# A nanobody against ferrous iron transport protein A

The starting design is a nanobody modelled against ferrous iron transport protein A from Actinomycetes, with all three of its CDR loops in contact. All structures and binding effects described here come from computation, and none has been measured.

Target sequence: MSVLGVGARVVIRYRIEGGFTDALGNLTELDERFCTVATKRDEVRIDLSRVVATKGVPPPPTPRSRREAPDSGS

Starting nanobody: QVQLVESGGGSVQAGGSLRLSCAASGNLVGIVGMGWFRQAPGKEREGVAALNVVLGRTYYADSVKGRFTVSLDNAKNTVYLQMNSLKPEDTALYYCAASSFWSPETRFRPSAYDYWGQGTQVTVSA

The two are predicted to dock like this:
Amino acid sequence: MSVLGVGARVVIRYRIEGGFTDALGNLTELDERFCTVATKRDEVRIDLSRVVATKGVPPPPTPRSRREAPDSGS
Amino acid sequence: QVQLVESGGGSVQAGGSLRLSCAASGNLVGIVGMGWFRQAPGKEREGVAALNVVLGRTYYADSVKGRFTVSLDNAKNTVYLQMNSLKPEDTALYYCAASSFWSPETRFRPSAYDYWGQGTQVTVSA
């Protein structure tokens, strides 16, 4: 969350004719009606009213991952 | 990974205002959703406000619409909840929550949020 909106790396799932599709990449433009995701191949402009989900791109795995110790109490 | 610390709670008379803060730290690169929830004694935890922090879209529970406003200070990794025109029924423990997945349908579902703060108490007297 150190970057709000533009610059975030995300998957945006949105409605299209005949179903849904995903755009994976960096958010490069954002206003109150549209966003633009720069994928590896092109830029995808998405009407925000068609967005059905947003998912963050996980960070790359660390060399030896350990789950952080959760609070064991309740 | 992600730590959330709420602050700003306190006691106030009906009609008053408070501003809650939720400071986020740790590895925030995947966080796309944040929400404010509250739980009064003897009641289930309920959603109050939700924010898609990537797209800037905000949502409010009907009971707080027009009185509460959520905002984000990206430079400080802090989400605020400005609470105006407070009522005794707003009395509750208020929690900040964060998620790596966000949709309008799950915005007020506690099970959709991966990380939670410890809460900050808000008490509104008549």

Numbering runs sequentially along each chain and follows no antibody scheme.

In CDR2, the binder's L55 sits among the target's hydrophobic I12, L27, C35, L48 and V51. Beside it, binder V54 lies against target A8, V10 and T54 and makes a backbone hydrogen bond with G5, while binder N52 hydrogen-bonds to target T54.

CDR3 follows a target strand, with backbone hydrogen bonds from binder S100 and W102 to target G56 and T54, respectively. CDR1 reaches the same strand through V32, and several framework residues meet the target's N-terminus.

Each candidate carries one or more replacements in the binder and is compared with the parent, the best design up to that point.

## L55F

With L55F, predicted binding is about the same, and the parent stays. The phenylalanine keeps the leucine's contacts with target I12, C35, L48 and V51, and trades L27 for L30. This hydrophobic patch appears able to accept an aromatic ring without rewarding the extra size.

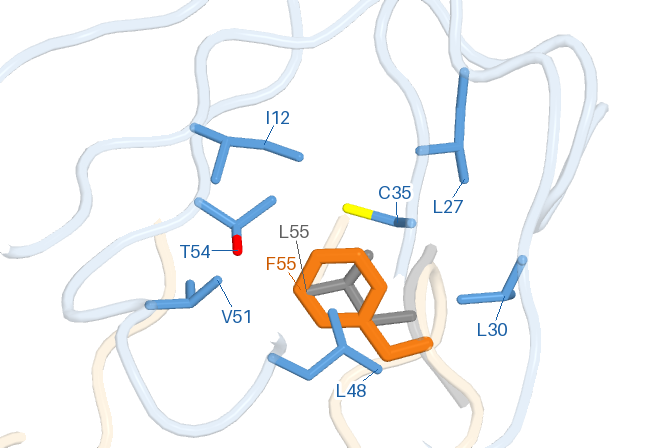
L55F among target I12, L27, L30, C35, L48 and V51, with the old side chain gray, the new one orange and target residues blue. Here and below, any dashes link polar atoms that lie close in one sampled model; the text goes by what most predictions agree on, which may be fewer bonds.

## M34A+V54W

The candidate carrying M34A+V54W is far less likely to bind, by the model, and is discarded. In the parent, M34 of CDR1 touches target M1, and V54 fits against target A8, V10 and T54. The candidate cannot be placed on the target with confidence, so there are no new contacts to read. Tryptophan may crowd the valine's site, or alanine may leave a cavity in the nanobody, but the two effects cannot be separated.

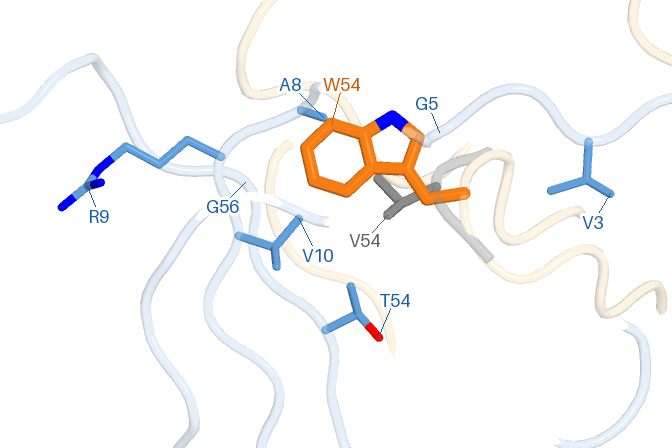
V54W near target G5, A8, V10 and T54.

## G30T

G30T makes predicted binding much stronger, and this candidate becomes the parent. The CDR1 glycine only grazes target G56 and V57, whereas threonine rests against both and reaches P58. Binder L28, I31 and M34 also gain contact with target L4. Threonine probably supplies surface that glycine lacks, and its branched side chain may restrain a flexible loop.

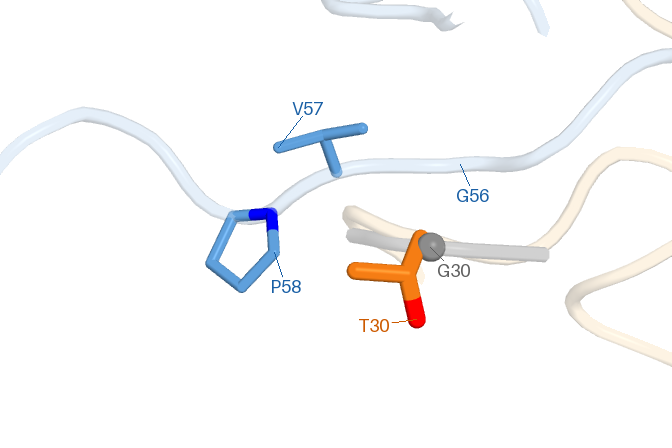
G30T beside target G56, V57 and P58.

## R57S

R57S is predicted to be harmless but no improvement, so it is not kept. The CDR2 arginine only brushes target L48, and serine makes no lasting contact, which suggests that this parent gets little from the long, charged side chain. Binder L28, I31 and M34 also leave target L4 at no evident cost, so those contacts seem dispensable.

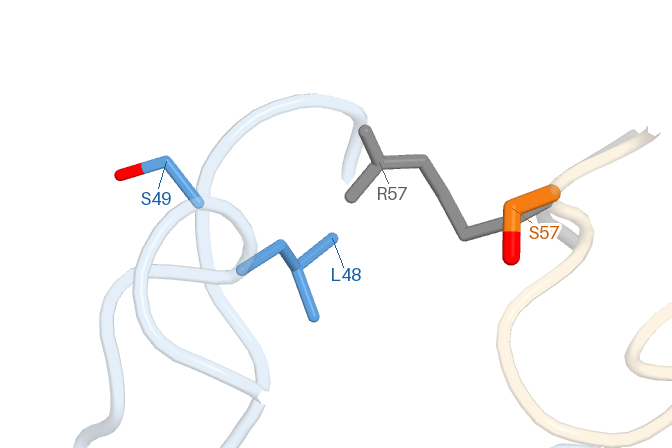
R57S near target L48 and S49.

## L55W+R57M

Predicted binding is weaker for L55W+R57M, and the parent stands. Tryptophan keeps target L48 and V51 and picks up L30, but loses L27 and C35. Methionine, like serine before it, finds no lasting partner. New backbone hydrogen bonds from binder V53 and V54 to target L4 and G5 do not make up the difference. Tryptophan may be too large to sit in the patch as leucine does, though it is not tested alone.

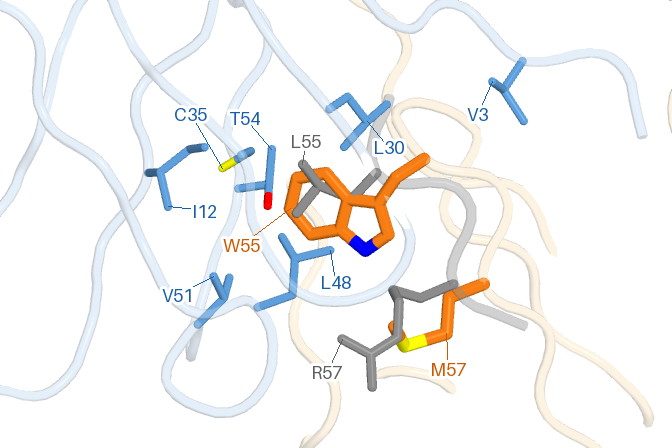
L55W+R57M with target I12, L30, C35, L48 and V51.

## V54T

V54T leaves predicted binding essentially unchanged and is not carried forward. Where valine lies against target A8 and V10, threonine makes only light contacts, spread over those residues and neighbours including L4, G5 and L27. The two side chains have nearly the same shape, which may be why exchanging a methyl for a hydroxyl is tolerated.

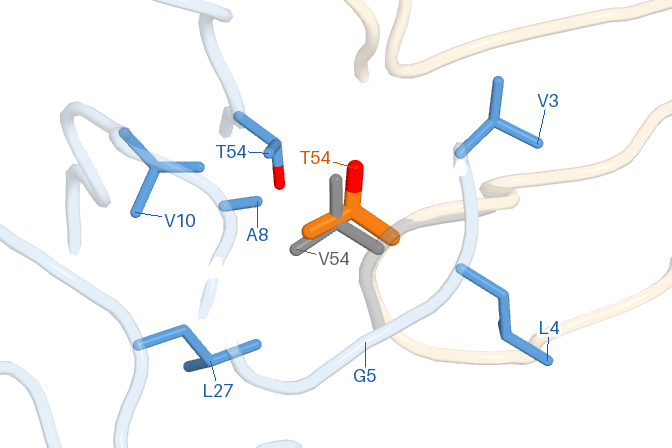
V54T near target L4, G5, A8, V10, L27 and T54.

## S103D

S103D is predicted to be very harmful, and the parent is retained. The CDR3 serine sits against target A53, while aspartate loses that contact and only skims V52. Binder V53 and W102 gain contacts with target V3 and T54, respectively, without rescuing the candidate. A likely explanation is that a carboxylate pays heavily for shedding water beside nonpolar side chains that offer no compensating charge.

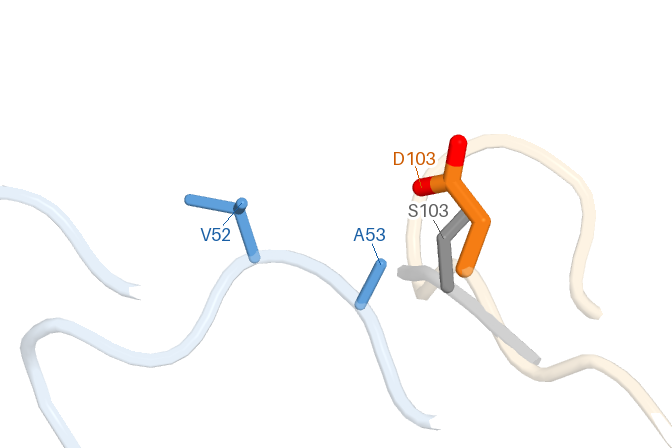
S103D next to target V52 and A53.

## W102Q

By the model, W102Q is about as likely to bind as the parent, which stays. Glutamine preserves the backbone hydrogen bond to target T54, and neighbouring binder F101 gains contact with target K55. Main-chain bonds do not require a particular side chain, which probably explains why this parent can spare the large ring.

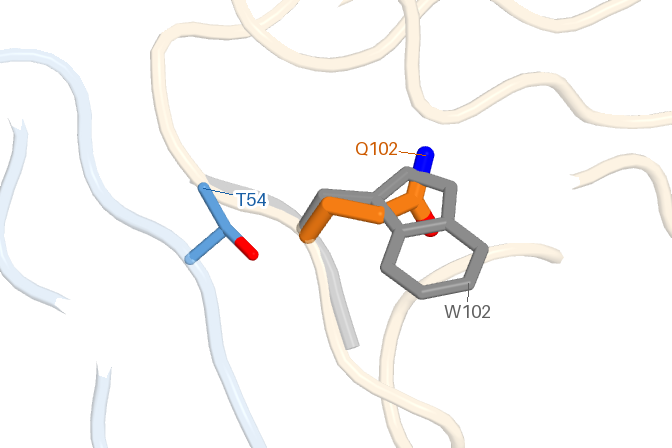
W102Q beside target T54.

## L55A

Predicted binding is much weaker with L55A, so it is dropped. The parent's leucine contacts target L27, C35, L48 and V51, but with alanine the model finds no reliable binding arrangement. A lone methyl group presumably cannot fill the patch. Since phenylalanine is tolerated, the site seems to need hydrophobic bulk of roughly leucine to phenylalanine size.

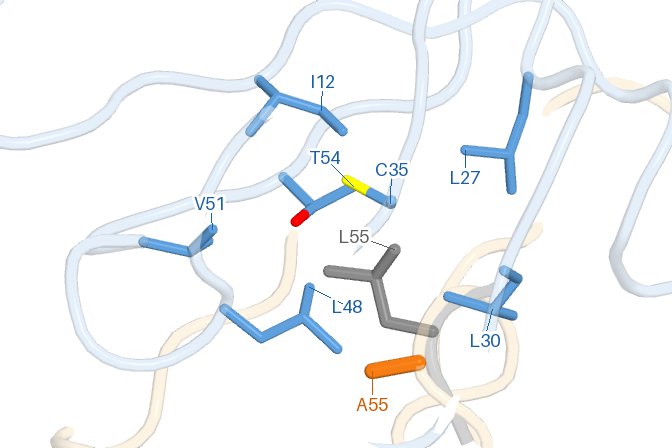
L55A facing target I12, L27, L30, C35, L48 and V51.

## R57Y

R57Y has no appreciable predicted effect, and the parent is unchanged. Tyrosine replaces the arginine's light touch on target L48 with a hydrogen bond to that residue's backbone. Elsewhere, binder N74 loses its hydrogen bond to the backbone of target L4. The changes may offset each other, or the new bond may be worth little more than the bonds to water it displaces.

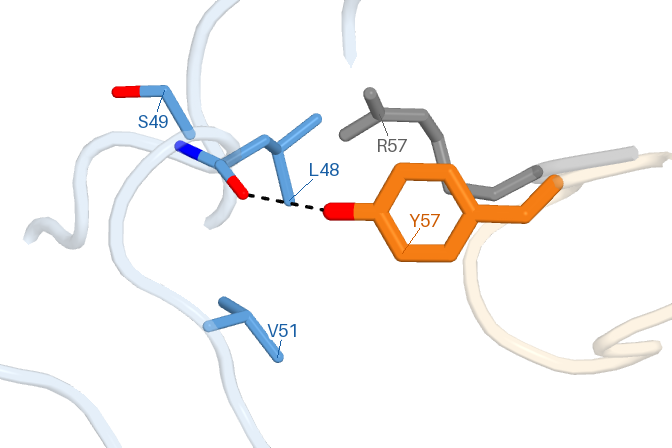
R57Y near target L48, S49 and V51.

## L28V

The L28V candidate is less likely to bind, by the model, and is set aside. The CDR1 leucine touches target L4, while the shorter valine meets M1. Binder I31 and M34 also leave target L4, and binder V54 gains a backbone hydrogen bond with target G5. Because the L4 contacts also disappear in neutral candidates, the contact changes do not readily explain this result.

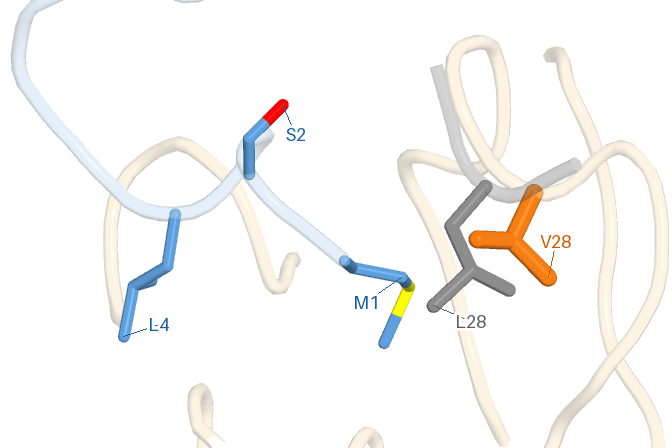
L28V near target M1, S2 and L4.

## T30S+V53T

Together, T30S+V53T weaken predicted binding, and neither is kept. Serine at 30 retains target G56 but loses V57 and P58. In CDR2, threonine at 53 presses against target L4, where valine only brushes L4 and G5. The lost reach at 30 fits the idea that threonine's methyl group matters, but the replacement at 53 could also be responsible.

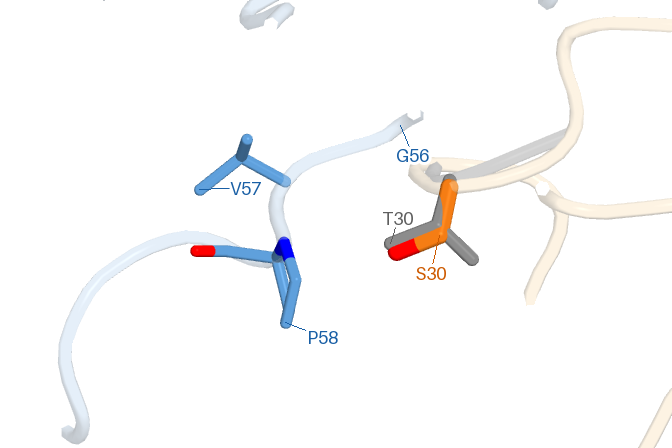
T30S beside target G56, V57 and P58.

## P104L

P104L is predicted to be helpful and gives a new parent. The CDR3 proline already lies against target V52, and leucine keeps that contact while adding a backbone hydrogen bond to it. Proline has no backbone NH to donate, so replacing it plausibly lets the loop pair further along the target strand. Binder R57, F101 and W102 also gain contacts with target L48, K55 and A53, respectively.

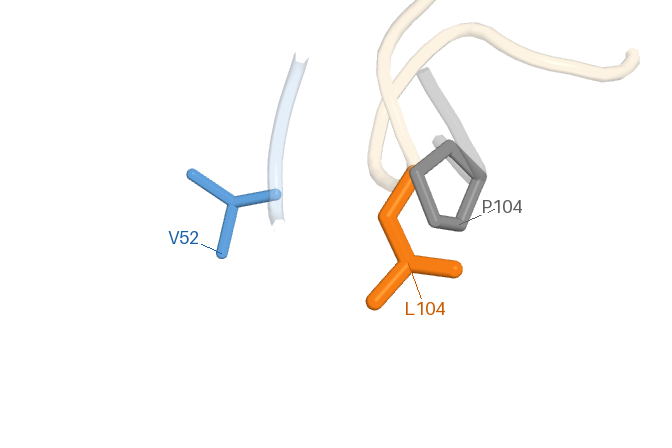
P104L against target V52.

## G33V+R107Q

Predicted binding is stronger with G33V+R107Q, and both replacements pass into the next parent. Neither position 33 in CDR1 nor 107 in CDR3 has a lasting target contact before or after, and binder V32 loses its contact with target K55. The contacts therefore do not explain the gain. Loop shape or the removal of a positive charge could matter, but neither replacement can be credited alone.

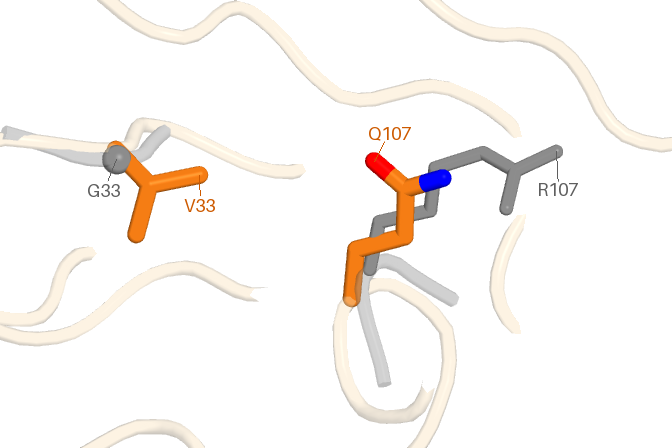
G33V+R107Q, with no target residue close enough to be drawn.

## V54I

V54I is predicted to be neutral, so valine stays. Isoleucine keeps the backbone hydrogen bond with target G5 and the contact with V10, giving up A8 while settling against G5 and T54. Taken with the threonine result, this suggests that the site accepts several compact, branched side chains.

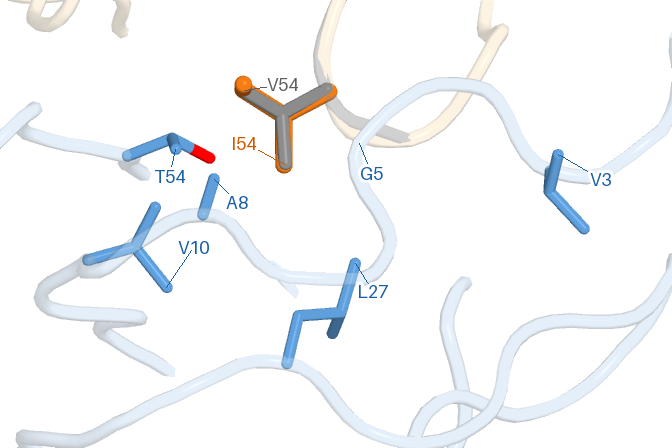
V54I near target G5, A8, V10 and T54.

## V53F

With V53F, the design is less likely to bind, by the model, and the parent remains. Valine is only lightly in touch with target L4 and G5, whereas phenylalanine lies against V3 and L4. Its neighbours rearrange: binder V54 and L55 gain other contacts, but V54 loses its backbone hydrogen bond with target G5 and L55 leaves target L27. Binder V32 also loses target T54. The ring may win its own contacts by shifting CDR2 out of a better position.

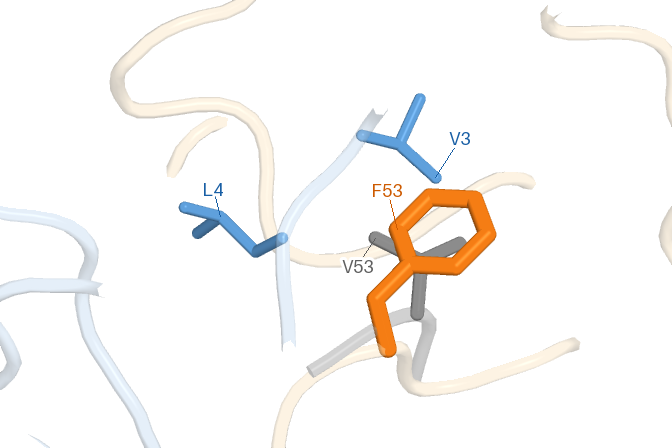
V53F beside target V3 and L4.

## R57A+W102Y

R57A+W102Y is predicted to be harmful and is not adopted. In this parent, R57 lies against target L48 and hydrogen-bonds to its backbone, and alanine does neither. Tyrosine at 102 keeps the backbone hydrogen bond with target T54 and rests against it, but loses the tryptophan's contacts with V52 and A53. Binder L104 also loses its packing against target V52.

Both positions tolerate single replacements in an earlier parent, where they make fewer contacts. They may matter more now, although this pair cannot show which is responsible.

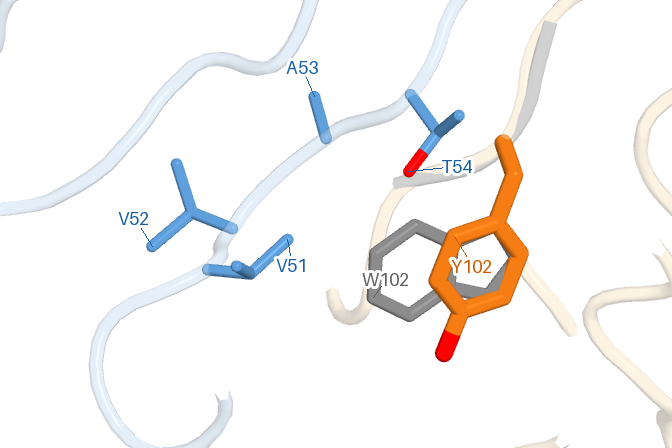
W102Y near target V51, V52, A53 and T54.

## The final design

The best design overall carries G30T+G33V+P104L+R107Q. Its predicted binding is much stronger than that of the starting nanobody, and the model is confident in its interface.

Final nanobody: QVQLVESGGGSVQAGGSLRLSCAASGNLVTIVVMGWFRQAPGKEREGVAALNVVLGRTYYADSVKGRFTVSLDNAKNTVYLQMNSLKPEDTALYYCAASSFWSLETQFRPSAYDYWGQGTQVTVSA

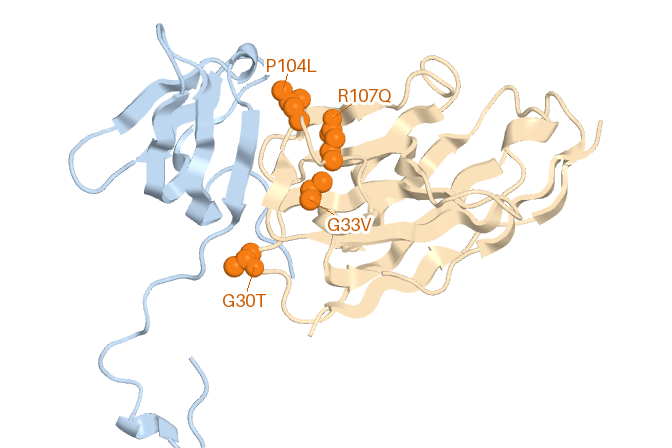
The whole final complex, with the target pale blue, the binder pale orange and the side chains that differ from the start as orange spheres.

## What this target wants from a binder

The predictions favor a substantial hydrophobic side chain at binder position 55, facing target I12, L27, C35, L48 and V51. Leucine and phenylalanine both serve. Next door at 54, valine, isoleucine or threonine suits the surface around target V10.

They also favor main-chain pairing with the target strand from V52 to G56, through binder positions 100, 102 and 104. Leucine is preferred to proline at 104, and serine suits the spot at 103 against target A53. Threonine at binder 30 extends the interface to target V57 and P58. Binder V33 and Q107 are worth keeping as a pair, though their role is unexplained.

The clearest replacements to avoid, by the model, are alanine at 55 and aspartate at 103, followed by phenylalanine at 53 and valine at 28. Tryptophan at 54 or 55 is suspect, but appears only alongside another replacement. Binder R57 and W102 are safest left in place once they engage target L48 and V52–A53, respectively, since tolerance seen in one parent may not carry over to the next.